# Substitutions in a minibinder against a PD-(D/E)XK endonuclease-like domain-containing protein

Target sequence: MSLFQYDDVTHTYSYMGRVIPSVTQCIRLILGDKYKNVPKSILKKAATYGTRVHKILEDYEDGIEYRDLNLYEKNAVEQYKKIKDFETIKKEIFVNYKTVYCGRVDGIGNNIIYDIKTTGKLDIDYISLQLSLYLLAYDEDNYENYKGYVLWLPKRDVGKKIEISLKSKEEILDIVGLIQCLF

Starting minibinder: MSAPPRSLAELKREFIRAFRSGNFPEAYERLIEIWRARGGDPADEEKQKRRFKRLVAFYRRRR

Computed backbone of the complex, before any changes:
């Protein structure tokens, strides 16, 4: 970990001065930018809300209660409690796959890798690739033993726990080979 | 000998442009050029073709 750095201004990871792509950047290369036509202010508001909800839920798992949640945030916590039927072992952890790519995983359970999404629509193919890349970086040797989930907490709707089909280890290692070539 | 070799950065930009426009034959040619420039072993070229086919499959499934 000590040789990896994150620059808050540029939102980039580096290893010994060399820029290392994030999981998100790798996926954008592969699948393109699906939000390119959405106004930046709307994207920023959605990202701000998502970051806030992630922090609230992280603190909830540590036994911290918030006194000042708005109605959307209260609903997010309520739905999270209804849909999360497994224990979190680790949350909000940095992972790296060698020096090829890196990222931050929302959560790890017992043979579970999961991500929390607050967007109005889910992109299952994006999330499948995202969880697969995270898992390969987190626990390559036991990759086949995990199940992937998204905890979907849409801002104005009922939450759902959805099982995500992870890529096979062979498939994800092929994608990593391309990441190494292209980055 | 026509033109000087394109830089790695230029080849990567051309790959992305070709891939995103659906010109997969050109995208594959750029990928192989990048791979060779990075020291790819010619014996492994069939593996690169398999990897590219998987990438195309992921991209098409999304579309």

Every structure and outcome described here is a computed prediction, and none comes from a laboratory measurement.

## 1. Arg20→Leu

Arg20→Leu, in the binder's first helix, scores below the parent (the best design so far, here the starting one). The arginine hydrogen-bonds to the backbone of target Arg28 and Leu29 and rests against Gly32. The mutant cannot be placed reliably on the target. Leucine's side chain forms no hydrogen bonds, which may explain the loss.

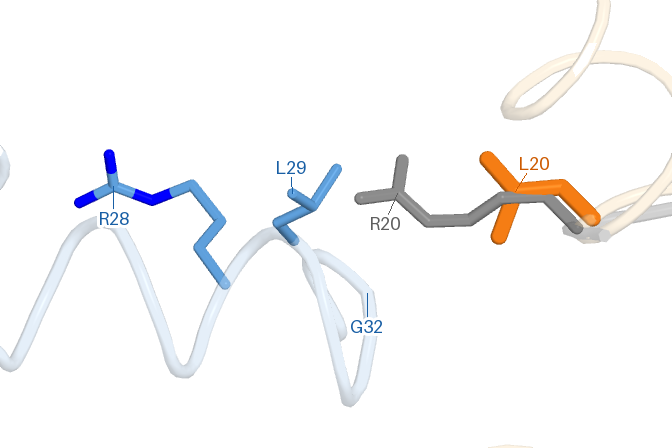
Arg20→Leu near target Arg28, Leu29 and Gly32, with the old side chain gray, the new one orange and target residues blue. Here and below, any dashes link polar atoms that lie close in one sampled model; some don't hold up in repeat predictions, and the text doesn't count them.

## 2. Arg51→Tyr, Leu55→Asp, Arg62→Glu

With Arg51→Tyr, Leu55→Asp and Arg62→Glu in the third helix, the mutant is predicted to bind far worse. In the parent, Arg51 and Arg62 form salt bridges with target Asp174 and Asp123, while Leu55 lies against target Ile30 and Leu178. No dependable binding mode emerges. Lost charge pairing and an acid in a greasy site are both plausible causes.

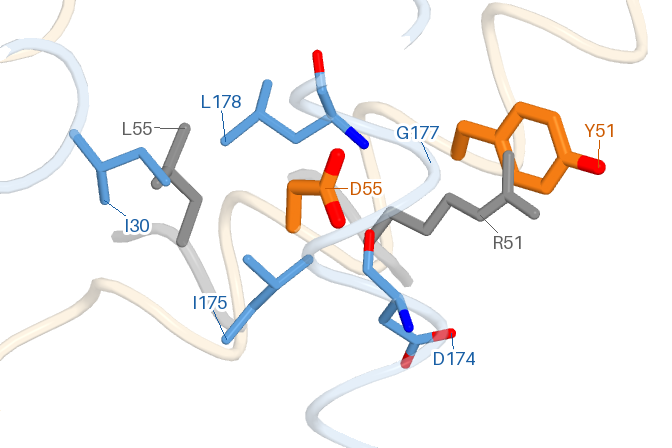
Leu55→Asp and Arg51→Tyr with target Ile30, Asp174, Ile175 and Leu178.

## 3. Arg51→Glu

Arg51→Glu alone is expected to make a much weaker binder. Arginine suits this spot, with its carbon chain along target Leu178 and its charge paired with Asp174. Glutamate probably turns that attraction into repulsion, though the mutant's position is too uncertain to show it.

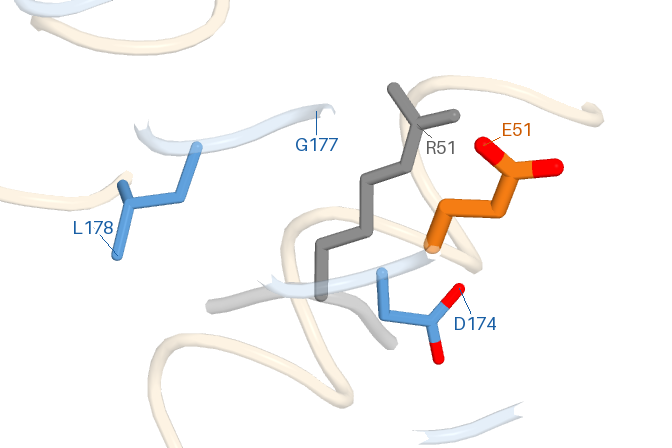
Arg51→Glu beside target Asp174, Gly177 and Leu178.

## 4. Arg54→Thr, Arg61→Ala

The mutant combining Arg54→Thr and Arg61→Ala scores far above the parent and replaces it. Arg54 gives up salt bridges to target Glu170, Glu171 and Asp174, but threonine still touches the last two and hydrogen-bonds to Asp174. Ala61, which only brushes target Asp125, removes a positive charge near target Lys167.

Binder Leu55 now reaches target Ile175, Phe58 meets target Glu171, and Arg62 bonds to the backbone of target Leu31, although Arg51 loses its salt bridge. Shorter side chains and less repulsion may let the third helix settle better, but neither substitution can be credited alone.

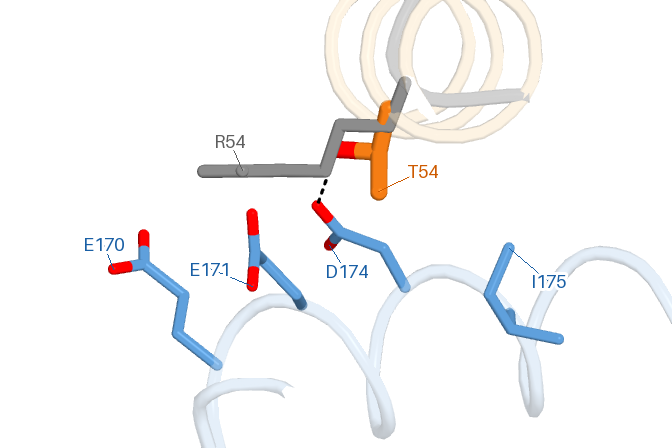
Arg54→Thr among target Glu170, Glu171, Asp174 and Ile175.

## 5. Arg38→Lys

Arg38→Lys, in the second helix, scores level with the parent and is not kept. Both side chains touch target Cys181 and hydrogen-bond to its backbone, and lysine also reaches the backbone of Gln180. The end of this target helix seems to accept either long, positively charged donor.

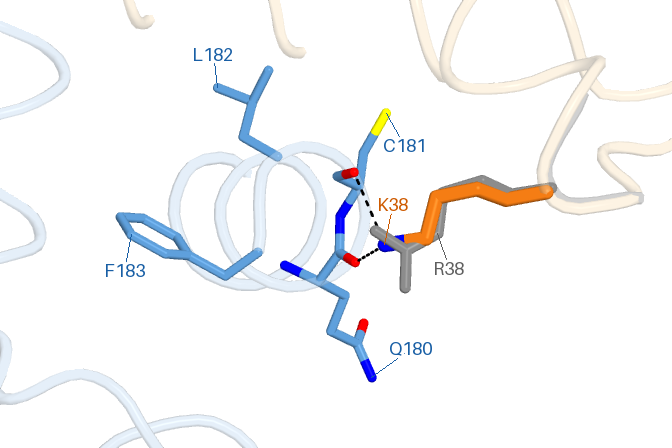
Arg38→Lys near target Gln180, Cys181, Leu182 and Phe183.

## 6. Phe15→Tyr

Phe15→Tyr, in the first helix, is predicted to bind worse. Either ring sits against target Leu182, but in the mutant binder Lys12 no longer presses on that leucine. The added hydroxyl gains no hydrogen bond to the target and may disturb a snug nonpolar fit.

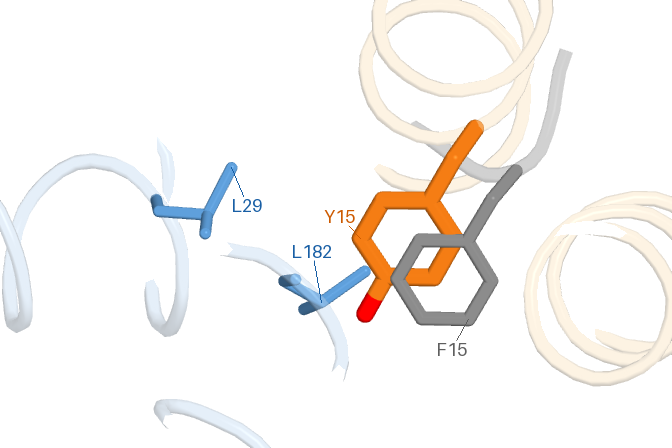
Phe15→Tyr with target Leu29 and Leu182.

## 7. Arg20→His

Arg20→His leaves predicted binding about the same, so arginine stays. Histidine loses the hydrogen bond to the backbone of target Arg28, keeps the one to Leu29 and touches Gly32. Set beside the leucine in mutant 1, this suggests that hydrogen bonding matters more here than a full positive charge.

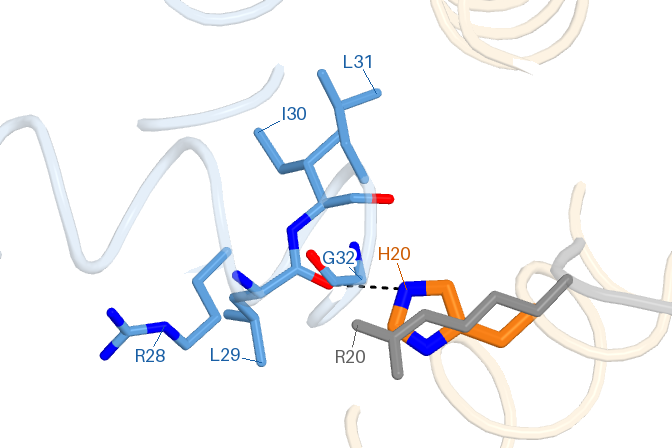
Arg20→His alongside target Arg28, Leu29 and Gly32.

## 8. Leu55→Gln

Leu55→Gln scores far below the parent. The leucine occupies a hydrophobic patch formed by target Ile30, Ile175 and Leu178, and the mutant has no trustworthy docked structure. Glutamine is similar in size, so the likely problem is burying its polar amide among side chains that cannot hydrogen-bond to it.

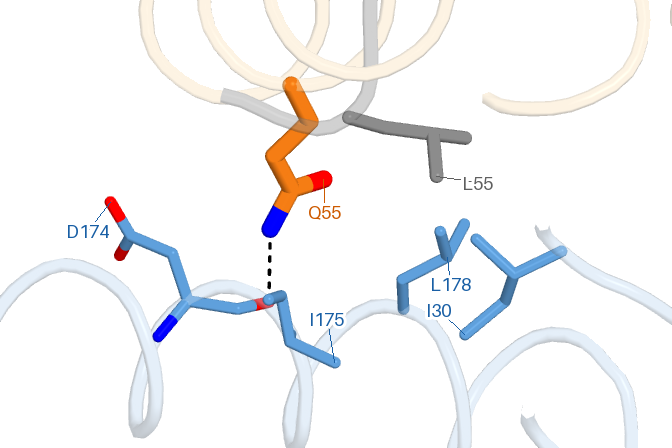
Leu55→Gln facing target Ile30, Ile175 and Leu178.

## 9. Arg51→Lys, Phe58→Met, Arg62→Lys

Together, Arg51→Lys, Phe58→Met and Arg62→Lys are expected to give a much weaker binder. In the parent, Arg51 runs along target Asp174, Gly177 and Leu178, and Phe58 nestles among target Leu129, Lys167, Glu171 and Ile175. Arg62 bonds to target Asp123 and the Leu31 backbone. Although each substitution preserves charge or nonpolar character, the mutant's placement is uncertain. Side-chain shape probably matters at one or more of these sites.

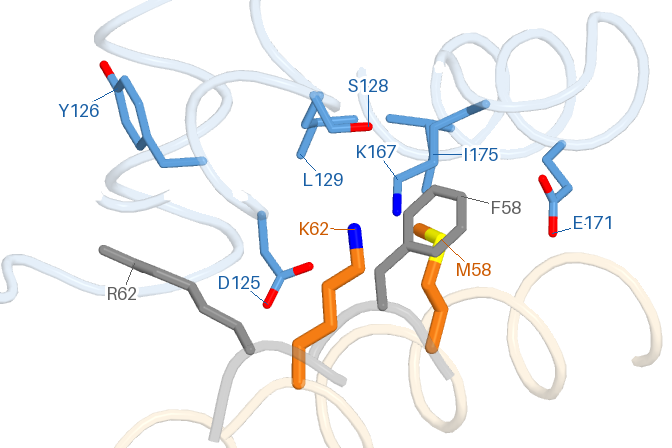
Arg62→Lys and Phe58→Met, overlaid on the parent's pose, with target Asp125, Leu129, Lys167, Glu171 and Ile175.

## 10. Arg50→His, Arg51→Ala, Leu55→Tyr

The mutant carrying Arg50→His, Arg51→Ala and Leu55→Tyr scores below the parent. His50 trades a salt bridge with target Asp174 for a hydrogen bond and touches Glu170. Ala51 retains Asp174 but falls short of target Gly177 and Leu178. Tyr55 bonds to the backbone of target Asp174 and Leu178 while losing Ile30. The new hydrogen bonds apparently do not repay the lost packing and charge pairing.

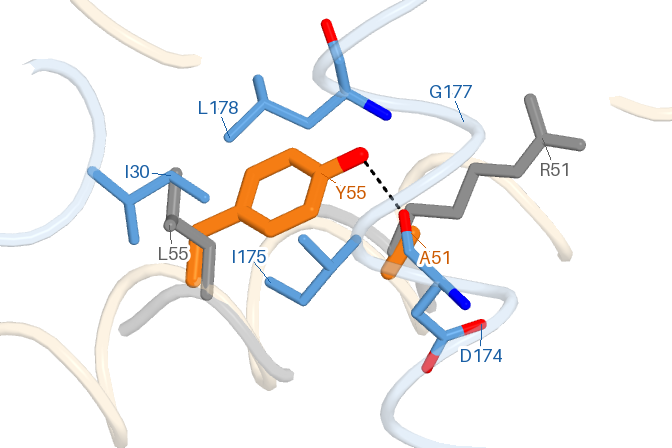
Leu55→Tyr and Arg51→Ala with target Ile30, Asp174, Gly177 and Leu178.

## 11. Phe19→Leu, Arg38→Gln, Leu55→Phe

Predicted binding is far worse with Phe19→Leu, Arg38→Gln and Leu55→Phe. Each new residue keeps its predecessor's partners on the target: Leu19 grazes Ile30, Gln38 bonds to the Cys181 backbone, and Phe55 meets Ile30, Ile175 and Leu178. Binder Trp35 gains contact with target Cys181, but Arg51 leaves target Leu178 and Arg62 loses its backbone bond to target Leu31. The bulky Phe55 may nudge the third helix outward, though the contacts hardly explain so large a drop.

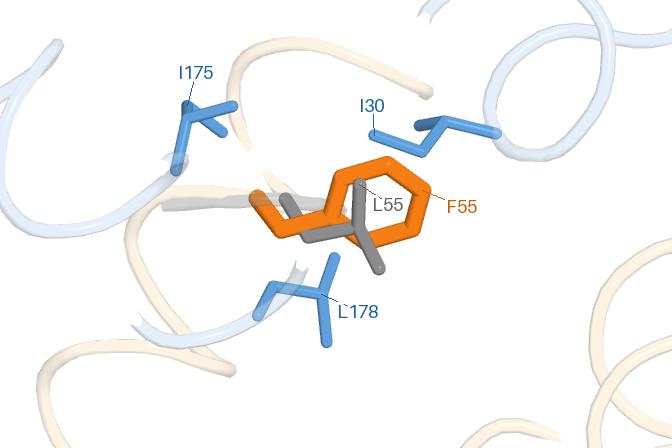
Leu55→Phe against target Ile30, Ile175 and Leu178.

## 12. Arg38→Thr, Arg50→Tyr, Arg62→Trp

Arg38→Thr, Arg50→Tyr and Arg62→Trp yield a mutant that scores far below the parent. These arginines bond, respectively, to the target's Cys181 backbone, Asp174 and Asp123, and without them the model finds no convincing arrangement. Threonine may be too short to reach, and neither aromatic residue can form a salt bridge. Which substitution costs most is unknown.

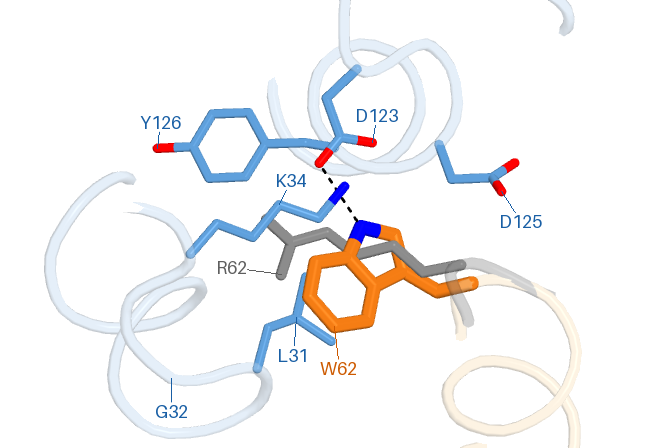
Arg62→Trp near target Leu31, Lys34, Asp123 and Asp125.

## 13. Arg38→Lys, Arg51→Phe

Pairing Arg38→Lys with Arg51→Phe is predicted to bind far worse. Lys38 again bonds to the backbone of target Gln180 and Cys181, and since it was neutral alone in mutant 5, suspicion falls on Phe51. The ring covers target Asp174, Gly177 and Leu178 as arginine does, but binder Leu55 loses target Ile175, even as Arg50 closes on Asp174. A rigid, uncharged ring may be a poor substitute beside this aspartate.

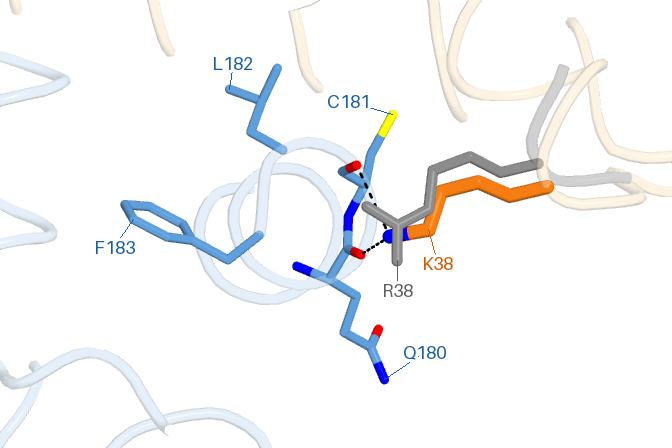
Arg38→Lys with target Gln180, Cys181 and Phe183.

## 14. Ala57→Arg, Tyr59→Arg, Arg62→Ala

With Ala57→Arg, Tyr59→Arg and Arg62→Ala, the mutant is expected to be a stronger binder and becomes the parent. Position 57, previously without a stable partner, gains a salt bridge to target Glu171. Where Tyr59 leaned on target Leu31, arginine hydrogen-bonds to the backbone of Ile30 and Leu31. Ala62 surrenders the links to target Asp123 and Leu31, but still touches Asp125 and bonds through its own backbone to target Lys34.

In the first helix, Ile16 and Arg20 lose their contacts with target Leu29. The new arginines plausibly outweigh these losses, though their separate contributions are untested.

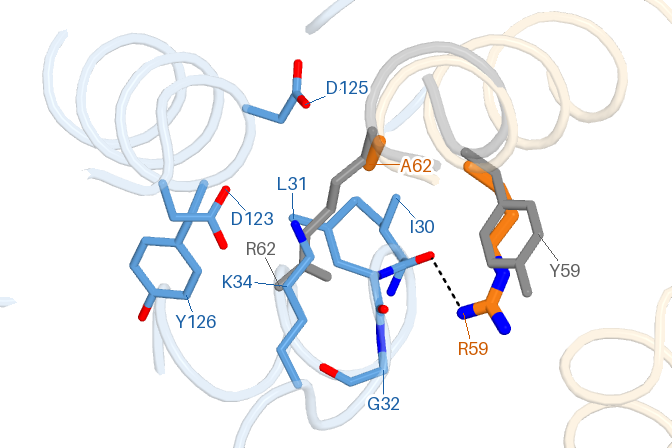
Arg62→Ala and Tyr59→Arg with target Ile30, Leu31, Lys34, Asp123 and Asp125.

## 15. Leu55→Ala

Leu55→Ala scores above the parent and is carried forward. Alanine only skims target Ile30, Ile175 and Leu178, where leucine sat firmly, so the contacts alone do not explain the gain. One reading is that this site is tight as well as hydrophobic, and a methyl group relieves crowding without burying a polar group. That fits the poorer mutants containing Asp, Gln, Tyr or Phe here.

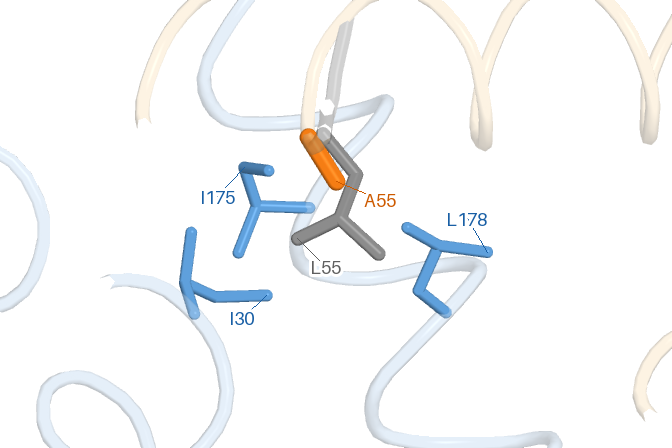
Leu55→Ala opposite target Ile30, Ile175 and Leu178.

## 16. Lys12→Arg, Thr54→Val, Ala62→Lys

The combination of Lys12→Arg, Thr54→Val and Ala62→Lys is predicted to bind worse. Arg12 keeps the backbone bond to target Leu182 and also touches Phe183, while Lys62 contacts target Leu31 instead of Asp125. Valine resembles threonine in shape and adds contact with target Ile175, but cannot hydrogen-bond to Asp174. That missing bond may contribute, as may the loss of packing between binder Ile34 and target Cys181, and between Arg51 and target Leu178.

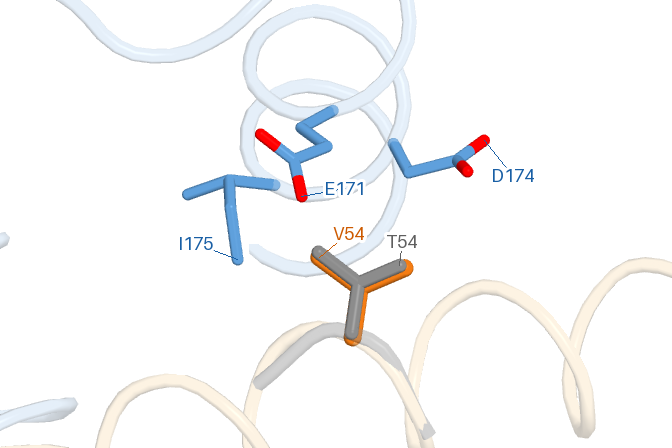
Thr54→Val beside target Glu171, Asp174 and Ile175.

## 17. Arg51→Lys, Arg59→Gln, Ala61→Val

Arg51→Lys, Arg59→Gln and Ala61→Val are expected to make a weaker binder, so the parent stands. Lys51 stays on target Asp174 and Leu178 but misses Gly177. Gln59 loses the backbone bond and packing at target Leu31, merely brushing Ile30, and Val61 finds no lasting partner. Binder Arg20 regains a bond to target Arg28, but Arg38 loses its bond to target Cys181 and Ala62 leaves target Asp125. The shorter side chains at 51 and 59 may lack the necessary reach.

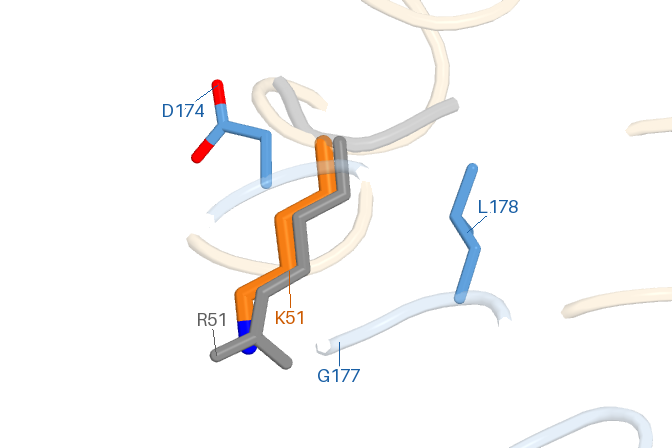
Arg51→Lys with target Asp174, Gly177 and Leu178.

## The best design and what the target favors

Mutant 15 is the best overall and is predicted to bind far better than the starting design, with a confidently modelled interface. It carries Arg54→Thr, Leu55→Ala, Ala57→Arg, Tyr59→Arg, Arg61→Ala and Arg62→Ala, all in the third helix.

Final sequence: MSAPPRSLAELKREFIRAFRSGNFPEAYERLIEIWRARGGDPADEEKQKRRFKTAVRFRRAAR

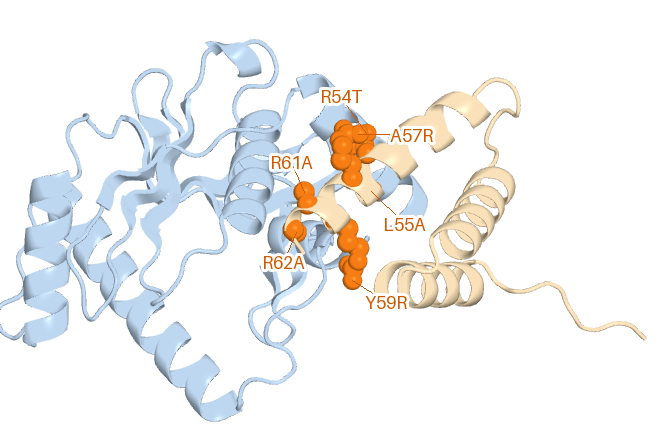
The final complex, with the target pale blue, the binder pale orange and side chains that differ from the start as orange spheres.

The predictions favor nonpolar cover for the target's Leu178, Cys181 and Leu182, supplied by binder Phe15, Leu31, Ile34 and Trp35. Binder Ile16 and Phe19 cover target Leu29 and Ile30, while Phe58 fills the site by target Leu129 and Ile175. Of these, only Phe15 was changed alone, and it fares better without a hydroxyl. Position 55 does best small and nonpolar.

Along the target's acidic Glu171 and Asp174, the favored arrangement is arginine at 50, 51 and 57, with a short hydrogen-bonding threonine at 54. Long donors at 12, 38 and 59 reach exposed target backbone, with lysine or arginine serving at 38. Position 20 takes arginine or histidine, although it has no steady contact in the final model. Alanine suffices at 61 and 62.

The predictions argue against replacing Arg51, particularly with an acid or an aromatic ring, and against polar or bulky residues at 55. Leucine at 20 is also disfavored, and a positive charge at 61, near target Lys167, is probably best avoided.